Nanobody designs against an N-acetyltransferase domain-containing protein

Target, an N-acetyltransferase domain-containing protein from Eubacteriales: MQENLYEINSISYQIRIVKECDLDSLLLVKSDASIHADRFQQQNNGKAVYFGAFINNCAVGYVLLSLDNKEDVMPYTNQEKCADMIDLLVIEPLRNYGIGTRLSLVCEKYCKEAAIPYLGLDVNPTDNSAAKRLYERLGYHAVGELHLDGVYEYTDEQGNQGKYEDCCIDMIKRV

Starting nanobody, numbered sequentially from its first residue: EVQLVESGGGLVQAGGSLRLSCVASGIPSLSNALAWYRQPPGNERDWVATILGTRTTYADSVKGRFTVSRDNAKNTLYLQMNSLEPEDTATYYCWDIVGNIWGQGTLVTVSS

The structures and the binding outcomes on this page are all computed from predicted interfaces, and none has been measured.

1. The first design carries N32D/I97F. In the starting nanobody, Asn32 in CDR1 lies against the target's Ile11, and Ile97 in CDR3 lies against the target's Leu94. For the binder carrying N32D/I97F, the association with the target is predicted to be disfavored relative to the parent sequence, by a plain margin, so the starting nanobody remains the parent. Neither new side chain has a placement the model can be trusted on. A likely factor is that Asp32 brings a negative charge to a spot beside a greasy isoleucine, while Phe97 is bulkier than the residue it replaces. The two mutations are made together, so their shares can't be separated.

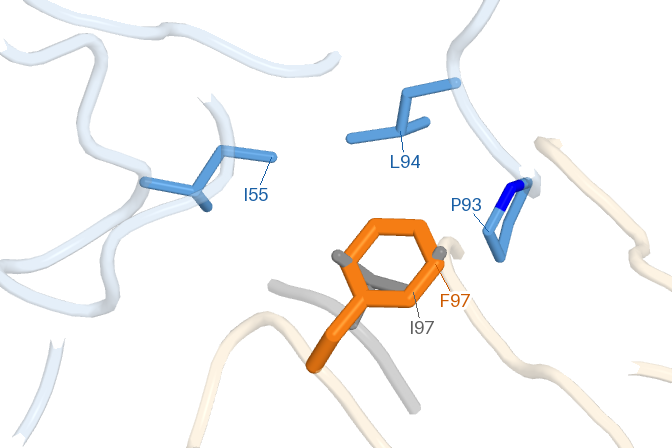
Close-up of I97F, with the old side chain in gray, the new one in orange, and the target's Ile55, Pro93 and Leu94 in blue. Each close-up shows one of several predicted models, with close polar atoms joined by dashes; the text goes by what most predictions agree on, which may be fewer bonds.

2. The next design carries P28T/R55N. Pro28, in CDR1, has no lasting contact with the target. Arg55, in CDR2, uses its side chain to hydrogen-bond to the backbone of the target's Asn96 and also rests against the target's Tyr97. For the P28T/R55N variant, the predicted binding affinity improves by a large margin, and both mutations are carried forward in a new parent sequence. Asn55 now hydrogen-bonds to the target's Tyr97, while Thr28 still has no lasting contact. Some contacts disappear: Asn32 with Ile11, the hydrogen bond from Thr50 to the backbone of Pro93, and Leu52 with Ile8. The gain may come partly from a short, neutral, polar side chain suiting the tyrosine, but P28T is not tested separately.

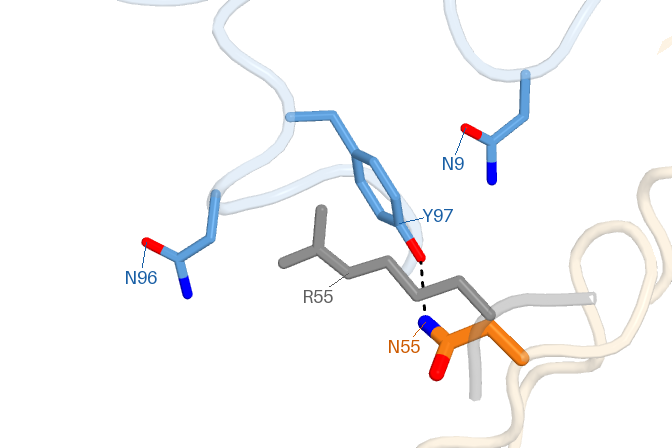
Close-up of R55N, with the target's Asn9, Asn96 and Tyr97.

3. This design carries L52I/I97V. In the parent sequence, Leu52 in CDR2 sits among the target's Asn9, Ile11, Leu94 and Tyr97. Ile97 makes only slight contact with the target's Ile55, Pro93 and Leu94. Where L52I/I97V is made, this binder's predicted affinity slips a long way, and the parent sequence stays as it was. The model gives no dependable position for Ile52 or Val97. Both replacements are still hydrophobic, so loss of greasy character is not the explanation. A change of side-chain shape at 52 and a smaller side chain at 97 are possible causes, but the pair can't be untangled.

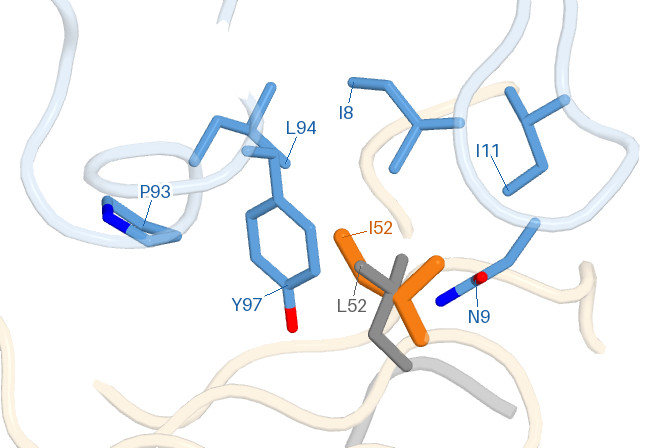
Close-up of L52I, with the target's Ile8, Asn9, Ile11, Pro93, Leu94 and Tyr97.

4. Here the only mutation is L52F, at the same CDR2 position. Leu52 still touches the target's Asn9, Ile11, Leu94 and Tyr97. The predicted outcome of L52F is a plain gain in binding to the target, and the mutation is carried forward. Phe52 keeps all of those neighbors and also reaches the target's Ile8. Elsewhere, the side chain of Asn32 now hydrogen-bonds to the backbone of the target's Asn9, and Ala33 loses its contact with Ile11. Since L52F is made alone, the gain belongs to it. The larger aromatic ring probably covers more of this mostly hydrophobic patch.

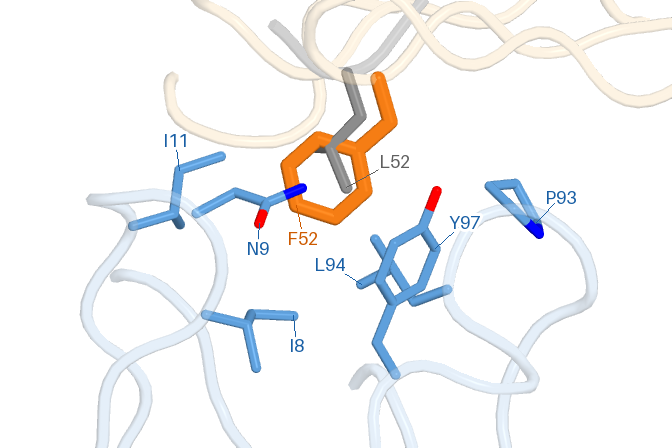
Close-up of L52F, with the target's Ile8, Asn9, Ile11, Pro93, Leu94 and Tyr97.

5. The single mutation N100M is in CDR3, where Asn100 lies against the target's Cys58. The N100M variant has been compared with the parent sequence, and its predicted binding is judged much worse, so Asn100 is kept. The contacts do not explain this. Met100 still touches Cys58 and also reaches the target's Ile55, which on its face looks like a better fit. The lesson is that an added hydrophobic contact does not guarantee a better predicted binder.

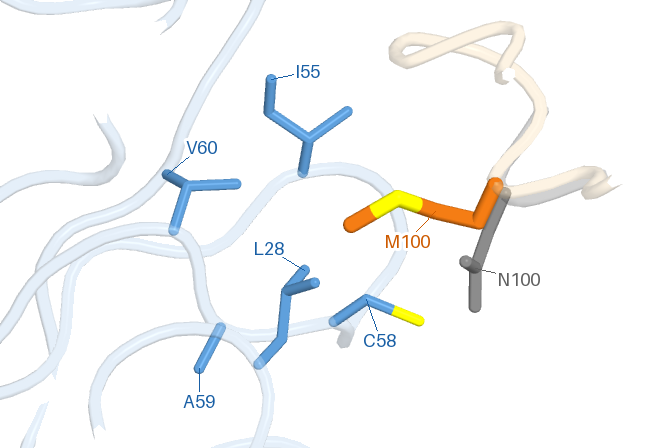
Close-up of N100M, with the target's Leu28, Ile55, Cys58, Ala59 and Val60.

6. The same position is changed again, this time to an acid: N100D. As before, Asn100 starts out against the target's Cys58. Predicted binding affinity following N100D turns out far lower, and the parent sequence is unchanged. Asp100 has no reliable placement. It is close to asparagine in size but negatively charged, so the charge is the likely problem. It can't be the whole story at this position, because the neutral methionine also does badly.

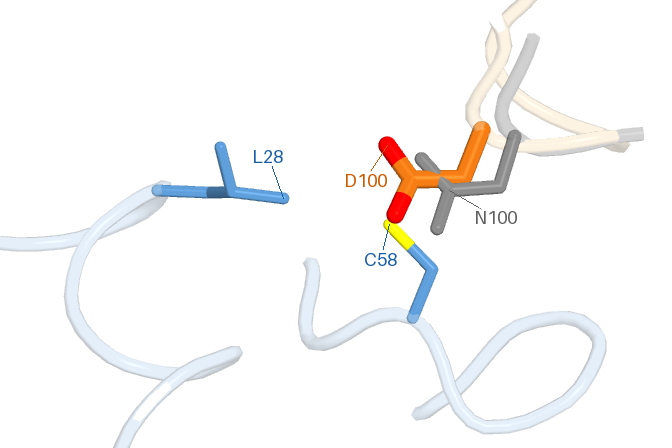
Close-up of N100D, with the target's Leu28 and Cys58.

7. This design pairs two CDR2 mutations, T50W/N55E. Thr50 rests against the target's Pro93, and Asn55 hydrogen-bonds to the target's Tyr97. For the binder carrying T50W/N55E, the association with the target is predicted to be strongly disfavored relative to the parent sequence, which is retained. The model can't place either new side chain with confidence. Trp50 is far bulkier than threonine, and Glu55 is longer than asparagine and negatively charged. Either change could plausibly upset the contacts, and the design does not show which matters more.

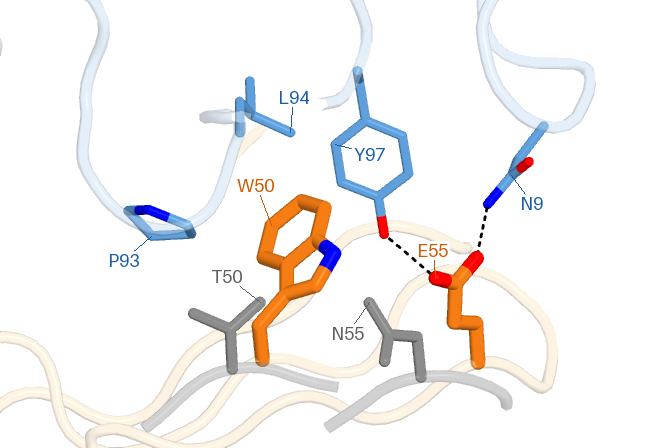
Close-up of T50W and N55E, with the target's Asn9, Pro93, Leu94 and Tyr97.

8. The mutations here are A33V/N100I, one in CDR1 and one in CDR3. Ala33 just grazes the target's Ile11, and Asn100 lies against the target's Cys58. For the A33V/N100I variant, the predicted binding affinity declines sharply, and neither mutation is kept. Val33 and Ile100 both lack a settled position in the model. At 100, isoleucine replaces a polar side chain with a purely hydrophobic one, a direction that also fails with N100M. That makes N100I a reasonable suspect, though A33V can't be cleared.

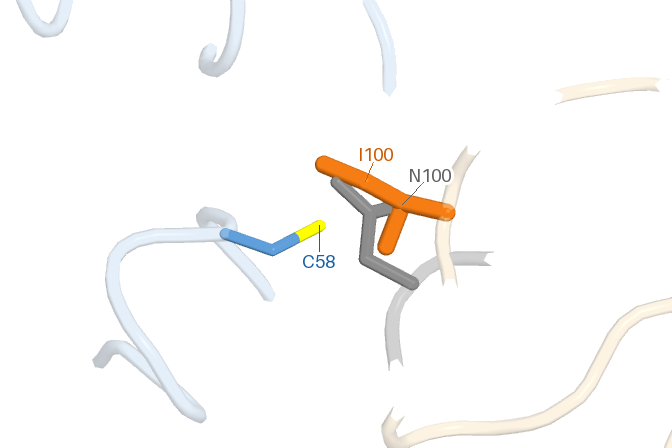
Close-up of N100I, with the variant laid onto the earlier design's pose, and the target's Cys58.

9. This design carries N32L/F52L. The side chain of Asn32 hydrogen-bonds to the backbone of the target's Asn9 and rests against Ile11. Phe52 covers the target's Ile8, Asn9, Ile11, Leu94 and Tyr97. Where N32L/F52L is made, this binder's predicted affinity slips heavily, and the parent sequence stands. No trustworthy placement emerges for either leucine. F52L gives back the larger aromatic ring, and Leu32 has no polar group with which to hydrogen-bond to Asn9. Both changes probably cost something, in proportions that remain unknown.

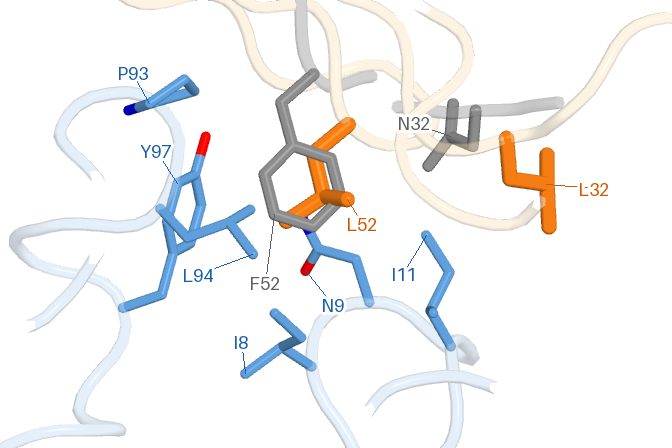
Close-up of F52L and N32L, with the target's Ile8, Asn9, Ile11, Pro93, Leu94 and Tyr97.

10. T50N is made alone. Thr50 sits against the target's Pro93. The predicted outcome of T50N is a large loss of binding to the target, so Thr50 stays. Asn50 is not confidently positioned. With no other mutation present, the loss can be assigned to this one. Asparagine is more polar than threonine and lacks its methyl group, which may make it a poorer partner for the proline.

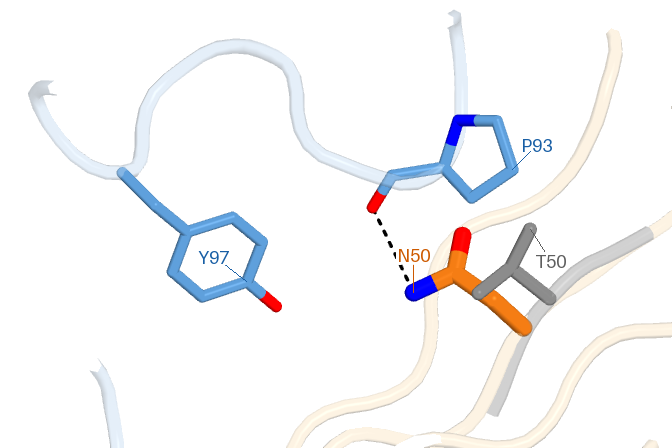
Close-up of T50N, with the target's Pro93 and Tyr97.

11. The pair F52G/V98F comes next. Phe52 covers the target's Ile8, Asn9, Ile11, Leu94 and Tyr97. Val98, in CDR3, touches the target's Ile11 with its side chain, and its backbone hydrogen-bonds to the target's Asn56. The F52G/V98F variant has been compared with the parent sequence, and its predicted binding is judged much worse; neither mutation is adopted. The model is unsure where both new residues sit. Gly52 has no side chain to cover the hydrophobic patch, which is probably a serious loss. Phe98 is much larger than valine and may add to the trouble.

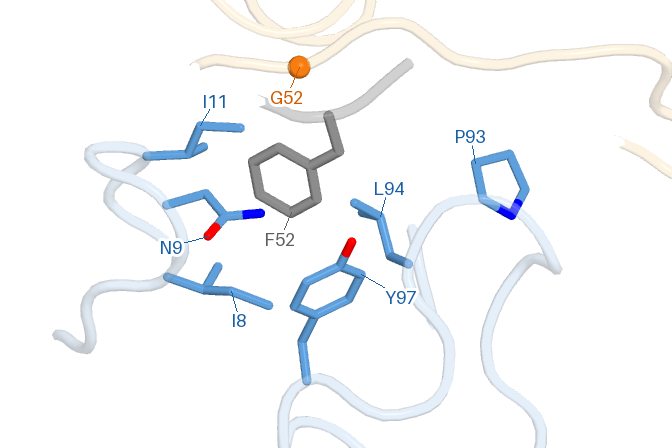
Close-up of F52G, with the target's Ile8, Asn9, Ile11, Pro93, Leu94 and Tyr97.

12. Two glycines are introduced with T50G/V98G. Thr50 contacts the target's Pro93, while Val98 contacts Ile11 and hydrogen-bonds through its backbone to the target's Asn56. Predicted binding affinity following T50G/V98G turns out far lower, and the parent sequence is kept. Neither glycine has a dependable pose. Both mutations remove a side chain that touches the target, so lost hydrophobic contact is the likely reason, without a way to divide it between them.

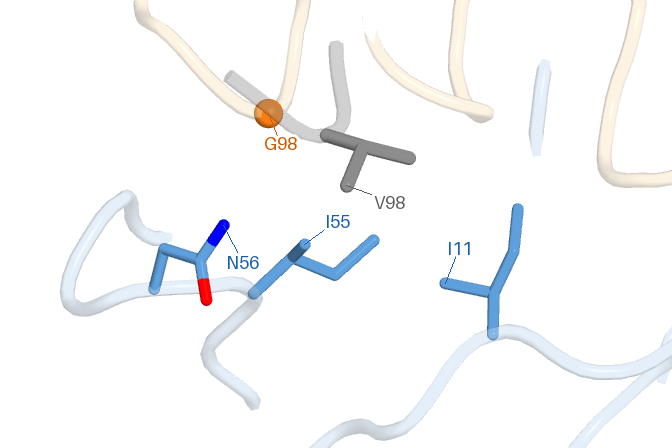
Close-up of V98G, with the target's Ile11, Ile55 and Asn56.

13. This design carries N32Q/F52L. Asn32 hydrogen-bonds to the backbone of the target's Asn9 and touches Ile11, and Phe52 covers the patch from Ile8 to Tyr97 described above. For the binder carrying N32Q/F52L, the association with the target is predicted to be strongly disfavored relative to the parent sequence, which remains in place. Many contacts survive. Gln32 still touches Ile11 but loses the hydrogen bond to Asn9. Leu52 keeps all of phenylalanine's neighbors, and its backbone now hydrogen-bonds to Asn9. Asn55 also packs against Tyr97. Val98, however, moves from Ile11 to Ile55 and loses its backbone hydrogen bond to Asn56. These losses may contribute, but the contacts alone don't account for so large a drop.

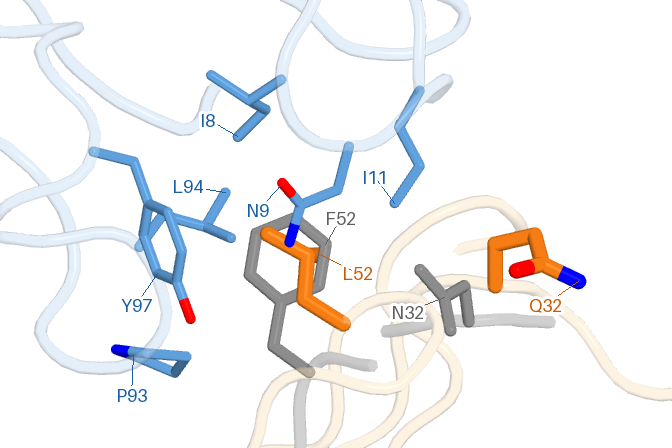
Close-up of F52L and N32Q, with the target's Ile8, Asn9, Ile11, Pro93, Leu94 and Tyr97.

14. F52Y is a single mutation that adds one hydroxyl group to the ring at 52. Phe52 starts against the target's Ile8, Asn9, Ile11, Leu94 and Tyr97. For the F52Y variant, the predicted binding affinity declines by a large margin, and Phe52 is kept. The modelled binder shifts on the target. Tyr52 hydrogen-bonds to the backbone of the target's Ser12 and touches Tyr13, Ile55, Leu94 and Tyr97. In exchange, Asn32 loses its hydrogen bond to Asn9, Asn55 loses its hydrogen bond to Tyr97, and Trp95 loses contact with Ile91. The polar hydroxyl probably suits the original hydrophobic patch poorly.

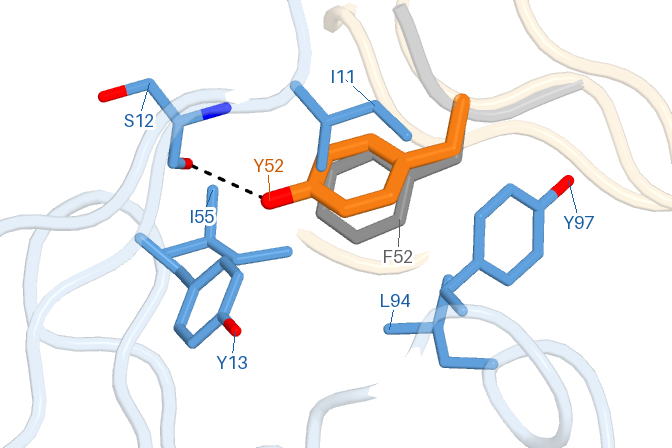
Close-up of F52Y, with the old binder laid onto the new pose, and the target's Ile11, Ser12, Tyr13, Ile55, Leu94 and Tyr97.

15. The mutations in this design are N32E/T50I. Asn32 hydrogen-bonds to the backbone of the target's Asn9 and touches Ile11, and Thr50 rests against the target's Pro93. Where N32E/T50I is made, this binder's predicted affinity slips by a large margin, and the parent sequence is unchanged. Neither Glu32 nor Ile50 settles into a believable position. Glu32 is longer than asparagine and negatively charged, which is the likelier difficulty beside Ile11. Ile50 may matter too, since it loses threonine's hydroxyl.

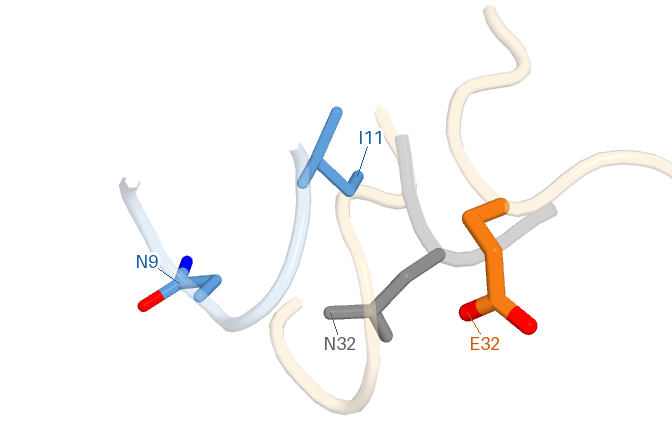
Close-up of N32E, with the target's Asn9 and Ile11.

16. This design carries A33L/T54D. Ala33, in CDR1, only grazes the target's Ile11, and Thr54, in CDR2, has no lasting contact with the target. The predicted outcome of A33L/T54D is a large gain in binding to the target, and both mutations enter the parent sequence. Leu33 now packs against the target's Ile11 and Leu94, while Asp54 still has no lasting contact. The larger hydrophobic side chain at 33 is the more visible explanation, but T54D is never tested alone and may contribute.

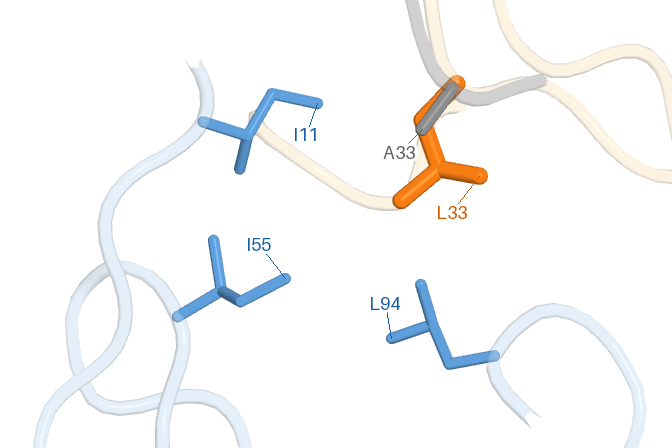
Close-up of A33L, with the target's Ile11, Ile55 and Leu94.

The best design overall is this last one, which combines P28T, A33L, L52F, T54D and R55N. It is predicted to bind far better than the starting nanobody, through an interface modelled with confidence.

Final nanobody: EVQLVESGGGLVQAGGSLRLSCVASGITSLSNLLAWYRQPPGNERDWVATIFGDNTTYADSVKGRFTVSRDNAKNTLYLQMNSLEPEDTATYYCWDIVGNIWGQGTLVTVSS

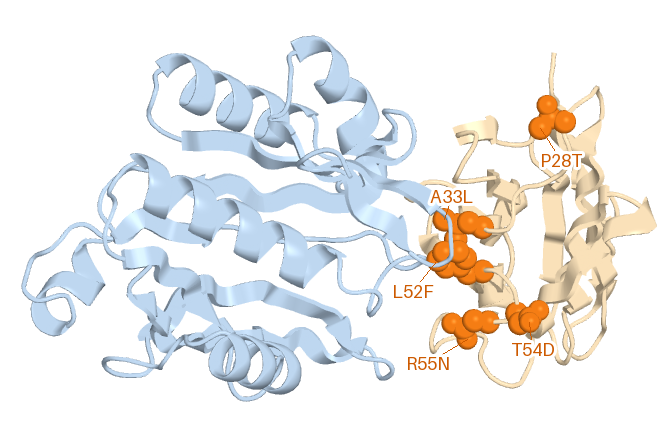
The whole final complex, with the target in pale blue, the binder in pale orange, and the side chains that differ from the starting nanobody as orange spheres.

What this target wants from a binder

The predictions favor a hydrophobic center built from CDR1 and CDR2. Position 52 is the clearest case: it wants phenylalanine, set against the target's Ile8, Asn9, Ile11, Leu94 and Tyr97. Leucine is weaker there, and tyrosine, despite its similar shape, is much worse. Position 33 appears to reward leucine, which reaches Ile11 and Leu94, though that evidence comes with T54D attached.

Around this center, modest side chains do best. Position 50 favors threonine against Pro93: asparagine fails alone, and tryptophan, glycine and isoleucine fail in pairs. Position 55 favors asparagine, which hydrogen-bonds to Tyr97, although its gain arrives together with P28T. At 32, asparagine is the safest choice, since every replacement tried comes with a loss, always alongside another mutation. Its own contacts come and go between models, and none appears in the final one.

In CDR3, position 100 favors asparagine beside Cys58; both aspartate and methionine fail alone. Valine at 98 touches Ile11 and hydrogen-bonds through its backbone to Asn56, and its replacements fail only in pairs. Ile97 touches Pro93, Trp95 meets Leu28 and Ile91, and the framework residues Tyr37, Trp47 and Trp102 add contacts with Pro93, Glu92 and Leu28. Of these, only Ile97 has been varied, again only in pairs.

The things to avoid are a negative charge at position 100 and probably at 32, a polar group on the ring at 52, and the assumption that more contact always means better predicted binding.